Changing an antibody Fv against a fucosidase C-terminal domain

The target is the alpha-L-fucosidase C-terminal domain-containing protein from Robinsoniella sp. RHS, and the sequence used may be only one domain of it. The binder is an antibody Fv, a VH paired with a VL. Both the structures and the outcomes described here are computed, by predicting each complex and judging its binding interface; nothing has been measured. Residues are numbered sequentially along each chain.

Target sequence: MGKYVQDNADSIFGTRRVDLYAYELEWAQFTQKDYKLFVHVLAPRRRIELLNVGNKVKSAYLVSNGQELEYECSVTCEGAGVIEVEVPEELWDEKNYCVCLETEEKDPVFEPIRG

Starting binder: VH: EVQLQESGPSLVKPSQTLSLTCSVTGDSVTKHEWSWIRKFPGNKLEYMGYISKKGGKDYHPSLKSRISITRDTSKNQYYLQLNSVTTEDTATYYCASLFKGVWGAGTTVTVSS VL: DIVLTQSPATLSVTPGDSVSLSCRASQSVSYNLHWYQQKSHESPRLLIKYIFILMSGIPSRFSGSGSGTDFTLSINSVETEDFGMYFCQQDNSLLLTFGGGTKLEIK

Predicted structure:
Amino acid sequence: MGKYVQDNADSIFGTRRVDLYAYELEWAQFTQKDYKLFVHVLAPRRRIELLNVGNKVKSAYLVSNGQELEYECSVTCEGAGVIEVEVPEELWDEKNYCVCLETEEKDPVFEPIRG
Amino acid sequence: EVQLQESGPSLVKPSQTLSLTCSVTGDSVTKHEWSWIRKFPGNKLEYMGYISKKGGKDYHPSLKSRISITRDTSKNQYYLQLNSVTTEDTATYYCASLFKGVWGAGTTVTVSS
Amino acid sequence: DIVLTQSPATLSVTPGDSVSLSCRASQSVSYNLHWYQQKSHESPRLLIKYIFILMSGIPSRFSGSGSGTDFTLSINSVETEDFGMYFCQQDNSLLLTFGGGTKLEIK
């Protein structure tokens, strides 16, 4: 439970798990509630990439402290949405933190990406 | 639109230091992560290292003892320094933003006596 | 430490043929696999990122597929401007690596 839950409570309380991929990713787990998609980052990464997420995103931030993060939304050649979030340099060697994407739609629906 | 151009010597003698400049136009050098990549004779590409938006650096382990990547925000440039070169360092050197998919035109450097 | 093995090393085709270029990773790279084209006397050009995302300005005859360790770049009906080197690249680990390349040449 510990510090992760204390620092990231909004990403855990009242949320449900989301499977964005047909298989478990080793670097991330996902939860959602209302207008929020939470990305629980479990391994060091320079970027967070979400494929097949066509939902419009209003903001991206680090859950623990509210730090705003830069992101880009684009569309694949097959029309699926892609969201790319820049991980701040101070977190590139870190694990066990959470990023929130605020969506325009409540309780967005996601299609799993086949691995 | 971001554009990159390499400059520097085309010939360097063995044991000397290779110094290259990448001039960045279209955006600030602090807005992106920048890399150096080289292509050897025989078309093999090697990632050499990068400099981050905040000036942090990461280098290929085989080069770590002799490579340095730096930048100058006032000139909007970033640099490669490769010490103690040998003929095996003969290559075409590219500056690039790999994330953005933007590359310079490349500069061919020959290491020869 | 991730080795990308591309095959074949050379692929000779006639314009109009459809081809597939293979890239195999020594361990899973998730979806962090990208494709570059390099024509003679030009810098590399990013064609596809994240397996199947076609970059702006790249013809729709290019497509990507695969997952985990096995990846394919497909060209439907090769045109004369498509001849050149093709490289895969991964960035799932901190050390970025390139494949050895496939040369696409006219038969």

The target site has three characters. One part is acidic, with Glu70, Glu72, Glu84, Glu86, Glu89 and Glu90. Another is basic, with Arg45, Arg46 and Arg47. Between and beside them lie greasy and aromatic residues, including Tyr21, Tyr23, Trp27, Leu51, Val82 and Trp92. In the starting model, VH mostly covers the acidic part, with Lys53 and Lys54 from CDR-H2 and Lys100 from CDR-H3 pairing with glutamates. VH Glu33 pairs with target Arg46, and VH Phe99 packs on target Arg47 and Glu84. VL brings Tyr31, Tyr50, Phe52 and Ile53 to the greasy surface, while its Asn32 and Asn92 hydrogen-bond to Arg45. Each mutant below is compared with the parent, the best design up to that point.

1. The first mutant carries two CDR-L2 mutations, VL Tyr50 to Glu and VL Phe52 to Pro. In the parent, Tyr50 hydrogen-bonds to target Glu49 and Glu84 and packs on both and on Leu51, where Phe52 also packs. The model says the pair greatly weakens the interface with the target, so the parent stays. The predicted pose is too uncertain for new contacts to be read. A likely contributor is charge, since Glu50 would bring a negative side chain to a spot lined by two glutamates.

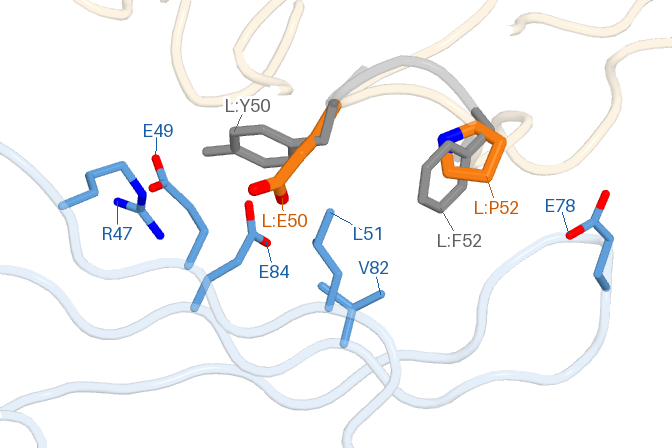
Close-up of VL Tyr50 to Glu and Phe52 to Pro, laid onto the earlier pose, with the old side chains in gray, the new ones in orange and target residues, including Glu49, Leu51 and Glu84, in blue. These views use one predicted model apiece and draw its polar contacts as dashes; the text follows the consensus of the predictions, so the two can differ.

2. The next mutant combines VL Tyr50 to Lys, VL Ile53 to Tyr and VL Asn92 to Glu. Tyr50 has the role just described, Ile53 packs on target Thr76 and Val82, and Asn92 hydrogen-bonds to Arg45. Regarding the target, this variant is predicted to be a far worse binder than the parent, which is kept. Again no reliable pose emerges. On charge alone, a lysine near Glu49 and Glu84 and a glutamate near Arg45 look sensible, so simple electrostatics does not explain the result.

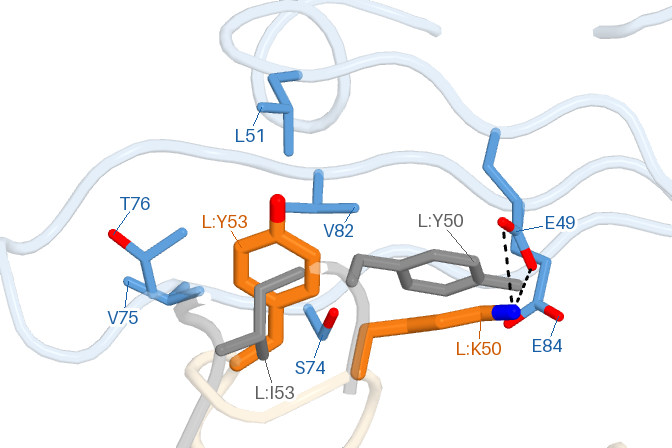
Close-up of VL Ile53 to Tyr and Tyr50 to Lys, with target residues including Glu49, Thr76, Val82 and Glu84.

3. Here VL Ser30 becomes Pro and VL Tyr50 becomes Ile. Ser30, in CDR-L1, only grazes target Tyr23, Leu25 and Trp27, whereas Tyr50 holds its hydrogen bonds and packing around Glu49 and Glu84. The predicted effect on binding is unfavorable, and the parent is unchanged. The new contacts cannot be trusted in this model. The loss probably owes something to Ile50, whose side chain cannot hydrogen-bond to the two glutamates.

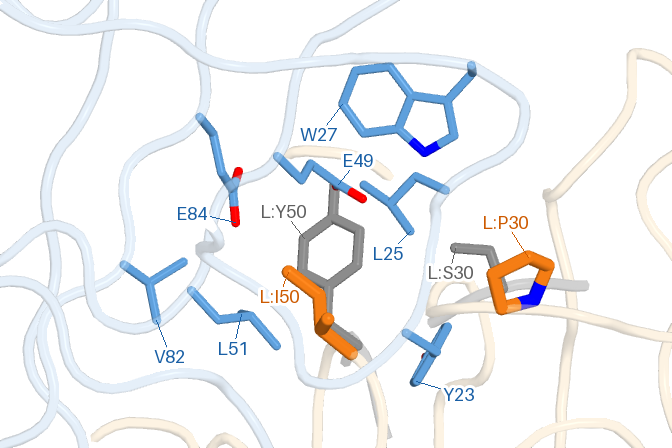
Close-up of VL Tyr50 to Ile and Ser30 to Pro, with target residues including Trp27, Glu49, Leu51 and Glu84.

4. This mutant has VH Ser52 to Asp, VH Gly56 to Arg and VL Asn92 to Ser. Ser52, in CDR-H2, hydrogen-bonds to target Glu89 and packs on it and on Trp92; Gly56 lies at the edge of Glu89; Asn92 hydrogen-bonds to Arg45. In this variant, recognition of the target is predicted to be poorer, and the parent carries on. The binding pose is not well defined. Asp52 would face Glu89 with the same charge, which may be part of the problem, though the three changes are not separated.

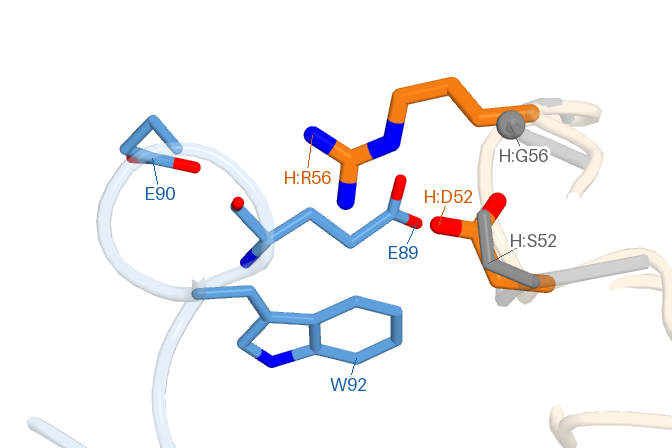
Close-up of VH Ser52 to Asp and Gly56 to Arg, laid onto the earlier pose, with target Glu89, Glu90 and Trp92.

5. The mutations are VH Glu33 to Thr, VH Gly55 to Tyr and VL Leu94 to Phe. Glu33, in CDR-H1, forms a salt bridge with target Arg46 and packs on Trp92, while Gly55 and Leu94 make only slight contact. Predicted recognition of the target is about equal to that of the parent, which is retained. The pose shifts. Tyr55 packs on Glu70, Glu86 and Pro88 and hydrogen-bonds to the backbone of Glu68, and Phe94 packs on Arg46. Against that, Thr33 has no salt bridge, Ser52 trades its hydrogen bond from Glu89 to Glu86, and Lys53 no longer pairs with Glu86. Gains and losses appear to offset each other.

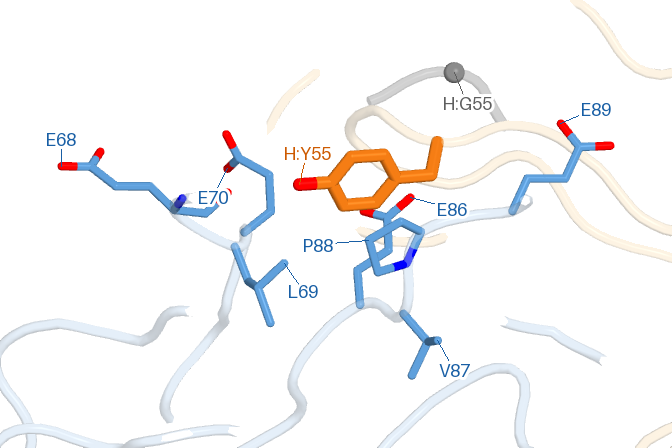
Close-up of VH Gly55 to Tyr, the old binder laid onto the new pose, with target residues including Glu68, Glu70, Glu86 and Pro88.

6. VH Glu33 is changed again, this time to Val, together with VL Leu96 to Asp. Glu33 pairs with target Arg46 and packs on Trp92; Leu96, in CDR-L3, merely skims Arg46. The model says this pair strongly strengthens the interface with the target, and the mutant becomes the new parent. Val33 keeps the packing on Trp92, and Asp96 now forms the salt bridge with Arg46. VL Leu94 also gains packing on Arg45 and a backbone hydrogen bond to Arg46. The likely reason is that Arg46 keeps an acidic partner, now supplied by VL, although the two mutations are not tested apart.

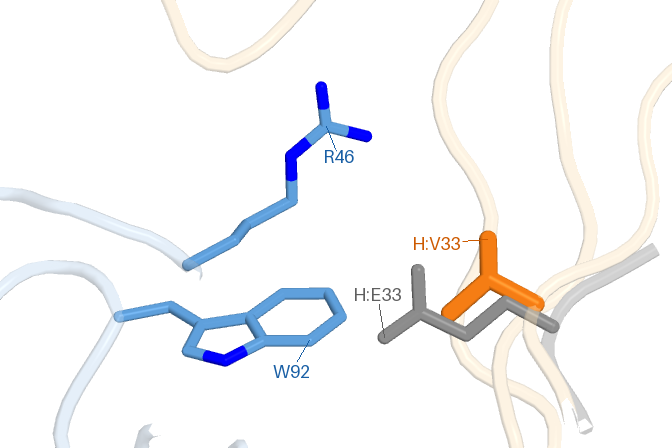
Close-up of VH Glu33 to Val, with target Arg46 and Trp92.

7. From this parent, VH Lys54 becomes Ser, VH Gly56 becomes Pro and VL Tyr31 becomes Lys. Lys54 pairs with target Glu90, packs on Glu89 and makes a backbone hydrogen bond to it. Gly56 touches Glu89 lightly, and Tyr31 packs on Tyr21, Tyr23, Leu25, Leu51 and Ile113. Regarding the target, the variant is predicted to be a much worse binder, and it is dropped. No dependable pose is available. Ser54 would leave Glu90 without its positive partner, a plausible part of the loss.

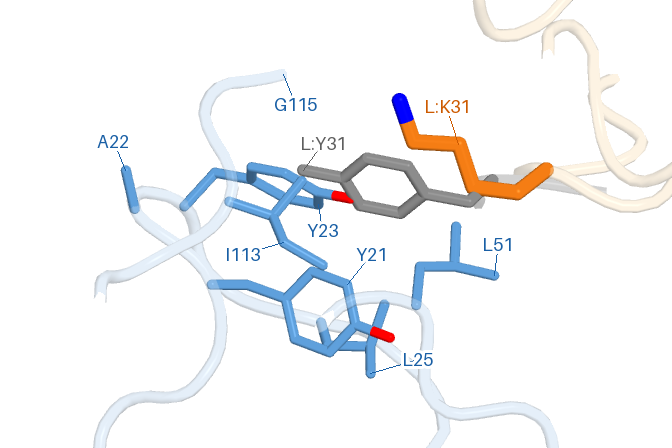
Close-up of VL Tyr31 to Lys, with target residues including Tyr21, Tyr23, Leu51 and Ile113.

8. The changes are VH Lys57 to Thr, VH Phe99 to Asn and VL Tyr31 to His. Lys57 has no steady target contact, Phe99 packs on target Arg47 and Glu84, and Tyr31 covers the greasy patch around Tyr21 and Leu51. The predicted effect on binding is essentially null, so the parent remains. Asn99 hydrogen-bonds to Arg47 and still packs on it. His31 packs on Tyr21, Tyr23, Trp27, Glu49 and Leu51 and hydrogen-bonds to Tyr23. Both residues probably hold their places because polar side chains can interact here while keeping some packing.

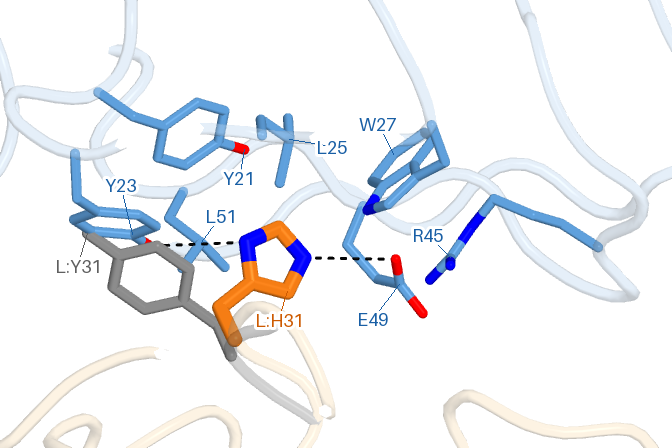
Close-up of VL Tyr31 to His, with target residues including Tyr21, Tyr23, Trp27 and Leu51.

9. This mutant joins VH Lys100 to Asn, VL Phe52 to Pro and VL Ile53 to Val. Lys100 forms a salt bridge with target Glu72, Phe52 packs on Ile113, and Ile53 packs on Thr76. In this variant, recognition of the target is predicted to be far poorer, and the parent is kept. Asn100 still hydrogen-bonds to Glu72 and Val53 still packs on Thr76, but Pro52 only brushes Arg114, and VL Tyr50 loses its contacts with Glu84. The loss of the aromatic ring at position 52 is one likely contributor.

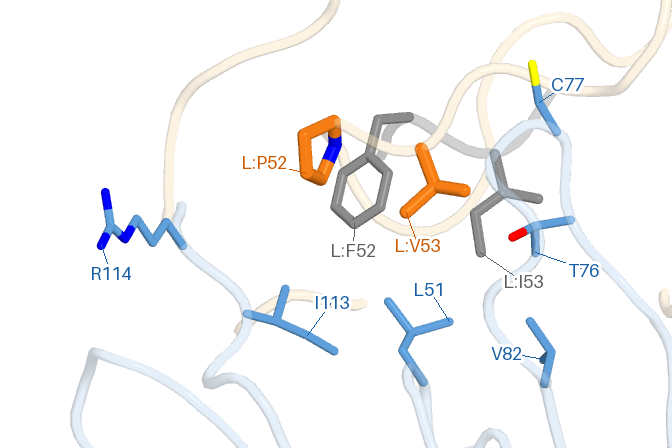
Close-up of VL Ile53 to Val and Phe52 to Pro, with target residues including Leu51, Thr76, Ile113 and Arg114.

10. Three polar positions change: VH Ser52 to Ala, VH Lys54 to Met and VL Asp96 to Glu. Ser52 hydrogen-bonds to target Glu89, Lys54 pairs with Glu90, and Asp96 pairs with Arg46. Predicted recognition of the target is poorer than in the parent, which stays in place. Ala52 still packs on Glu89 and Trp92, and Met54 keeps its packing and backbone hydrogen bond at Glu89. However, the side-chain hydrogen bond and both salt bridges are gone, Glu96 being left with only a glancing contact to Arg46. Lost polar pairing is the probable reason, shared among the three.

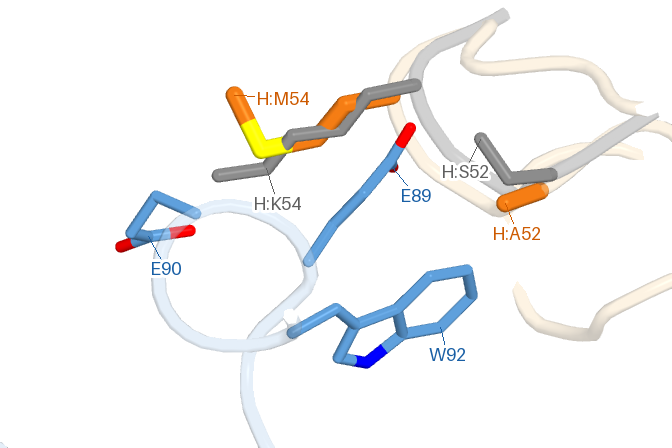
Close-up of VH Ser52 to Ala and Lys54 to Met, with target Glu89, Glu90 and Trp92.

11. The mutations are VH Ser52 to His, VL Ser30 to Phe and VL Asp91 to Trp. Ser52 hydrogen-bonds to target Glu89, Ser30 now hydrogen-bonds to Trp27, and Asp91 forms a salt bridge with Arg47. The model says the combination severely weakens the interface with the target, and the parent is not replaced. The model gives no clear placement for the new side chains. Trp91 cannot supply the negative charge that Arg47 has in the parent, which probably contributes.

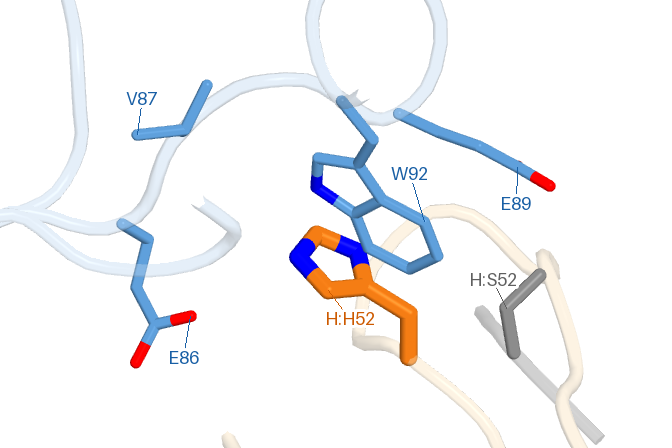
Close-up of VH Ser52 to His, with target Glu86, Val87, Glu89 and Trp92.

12. Here VH Lys100 becomes Tyr, VL Tyr50 becomes Asn and VL Asn92 becomes Phe. Lys100 pairs with target Glu72, Tyr50 packs on Glu49, Leu51 and Glu84 and hydrogen-bonds to Glu84, and Asn92 hydrogen-bonds to Arg45. Regarding the target, the variant is predicted to be a worse binder than the parent, which continues. Tyr100 makes only faint contact with Glu72 and Glu86, Asn50 retains just the packing on Leu51, and Phe92 packs on Glu26 and Trp27 instead of bonding to Arg45. The smaller Asn50 likely leaves part of the surface uncovered.

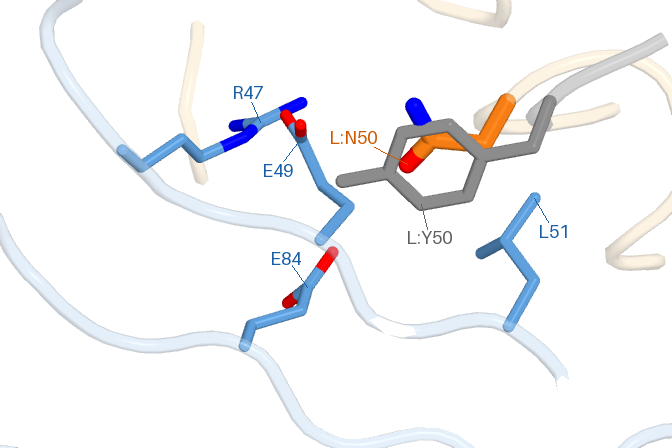
Close-up of VL Tyr50 to Asn, with target Arg47, Glu49, Leu51 and Glu84.

13. VH Phe99 to Asn and VL Tyr31 to His return, now with VL Ile51 to Ala. Phe99 packs on target Arg47 and Glu84, Tyr31 on the patch around Tyr21 and Leu51, and Ile51 makes no steady target contact. The predicted effect on binding is favorable, and this mutant becomes the parent. Asn99 hydrogen-bonds to Arg47 and His31 to Tyr23, each with some packing. VL Ser28 gains a hydrogen bond to Glu26, and VL Phe52 gains packing on Leu51, while VH Val33 no longer packs on Trp92. The first two mutations came out level alongside Thr57, and neither Thr57 nor Ala51 touches the target, so the contacts do not explain the difference.

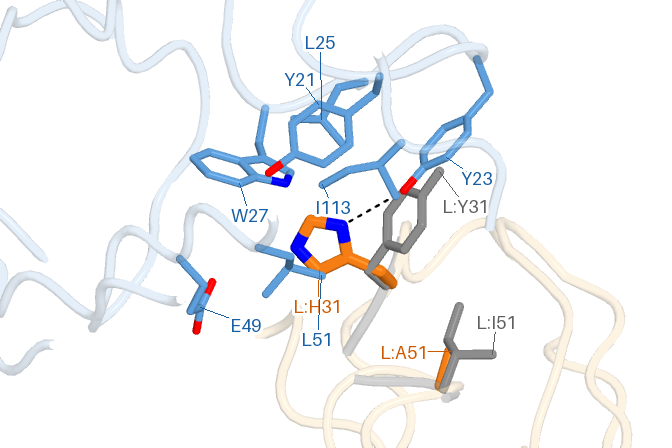
Close-up of VL Tyr31 to His and Ile51 to Ala, with target residues including Tyr21, Tyr23, Leu51 and Ile113.

14. Two neighbors in CDR-H3 change, VH Asn99 to Arg and VH Lys100 to Thr. Asn99 hydrogen-bonds to and packs on target Arg47; Lys100 now sits only lightly against Glu72. In this variant, recognition of the target is predicted to be much poorer, and the parent holds. Arg99 forms salt bridges with Glu72 and Glu84 but also lies close to Arg47, and Thr100 has no steady contact. Repulsion between the two arginines may outweigh the new pairs.

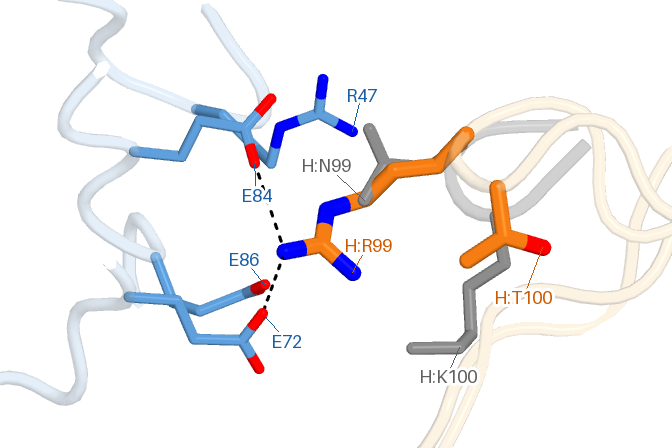
Close-up of VH Asn99 to Arg and Lys100 to Thr, with target Arg47, Glu72, Glu84 and Glu86.

15. This mutant has VL Ser30 to Thr, VL Ile53 to Tyr and VL Asp96 to Leu. Ser30 hydrogen-bonds to target Trp27, Ile53 packs on Leu51 and Thr76, and Asp96 pairs with Arg46. Predicted recognition of the target is far poorer than in the parent, which is retained. Tyr53 does gain packing on Ala80 and Val82 and a hydrogen bond to the backbone of target Asn52, and Thr30 packs on Leu25. But Leu96 barely reaches Arg46, and VL Asp91 loses its salt bridge with Arg47. Lost charge pairing with the arginines probably matters more than the added packing.

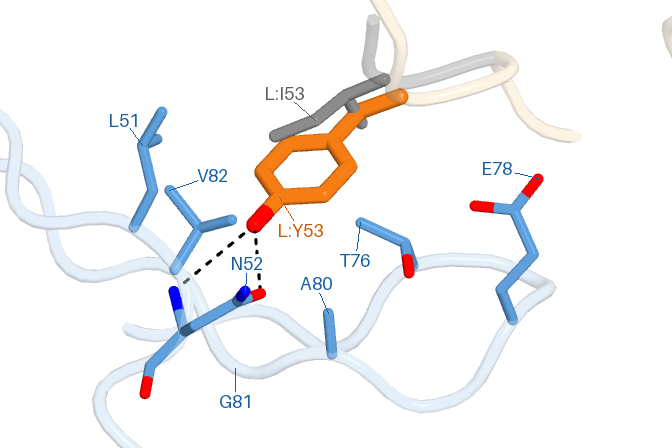
Close-up of VL Ile53 to Tyr, with target residues including Leu51, Asn52, Thr76, Ala80 and Val82.

16. The mutations are VH Asn99 to Trp, VL Ser30 to Leu and VL Leu94 to Asp. Asn99 hydrogen-bonds to and packs on target Arg47, Ser30 hydrogen-bonds to Trp27, and Leu94 packs on Pro44, Arg45 and Trp92. The model says the three together greatly weaken the interface with the target, so the parent stands. Trp99 packs on Arg46, Arg47 and Trp92, Leu30 makes only marginal contacts, and Asp94 keeps a backbone hydrogen bond to Arg46 without the packing. The greasy replacements at 99 and 30 cannot make the lost side-chain hydrogen bonds, a likely part of the cost.

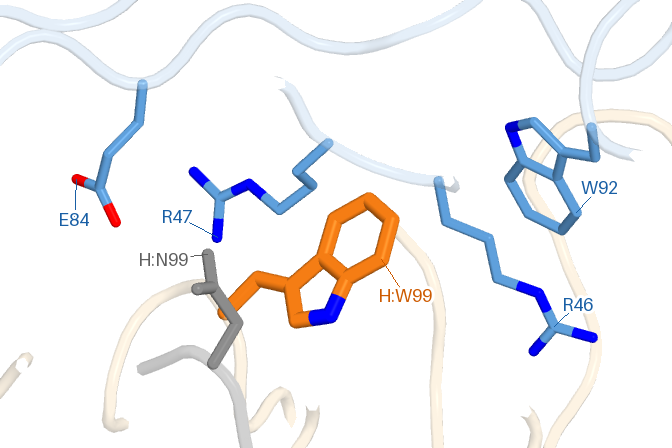
Close-up of VH Asn99 to Trp, with target Arg46, Arg47, Glu84 and Trp92.

The best design overall is therefore mutant 13. It differs from the start by VH Glu33 to Val and Phe99 to Asn, and by VL Tyr31 to His, Ile51 to Ala and Leu96 to Asp. It is predicted to bind far better than the starting design, with a confidently modelled interface.

Best design: VH: EVQLQESGPSLVKPSQTLSLTCSVTGDSVTKHVWSWIRKFPGNKLEYMGYISKKGGKDYHPSLKSRISITRDTSKNQYYLQLNSVTTEDTATYYCASLNKGVWGAGTTVTVSS VL: DIVLTQSPATLSVTPGDSVSLSCRASQSVSHNLHWYQQKSHESPRLLIKYAFILMSGIPSRFSGSGSGTDFTLSINSVETEDFGMYFCQQDNSLLDTFGGGTKLEIK

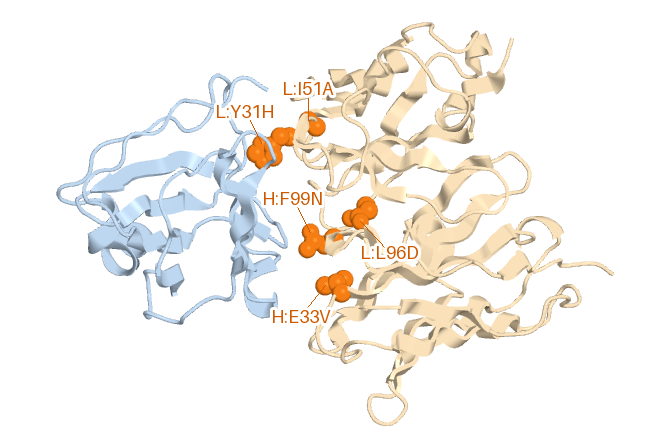
The whole complex, target in pale blue and binder in pale orange, with the side chains that differ from the start shown as orange spheres.

What does this target want from a binder? The predictions favor matching its charges. On the acidic side, VH Lys53 pairs with Glu70 and Glu86 and was never changed, while Lys54 pairs with Glu90, and both combinations that replaced it did worse. VH Ser52, small and able to hydrogen-bond to Glu89, was also never replaced with success. At VH 100, Asn, Tyr and Thr all appeared in losing combinations, so lysine remains the safer choice, even though its contact is weak in the best design.

On the basic side, the predictions favor acids on VL: Asp96 for Arg46 and Asp91 for Arg47. Glu or Leu at 96 lost the salt bridge, in mutants that fared worse. VH 99, beside Arg47, suits a modest polar residue such as Asn; Arg and Trp there came with large losses. VL Asn92 is best left to hydrogen-bond to Arg45.

Across the greasy surface, VL Tyr50 and Phe52 look valuable as aromatics, Ile53 as a compact hydrophobic, and Leu94 as packing near Trp92. VL 31 accepts His as well as Tyr, whereas Lys appeared only in a much weaker mutant. VL Ser30 is best kept small and polar, though even Thr was part of a losing set. What to avoid is a negative charge near Glu49, Glu84 or Glu89, a positive one near Arg47, and proline at VL 52. Most of these mutations were tested in groups, so each lesson is a leaning, not a proven single effect.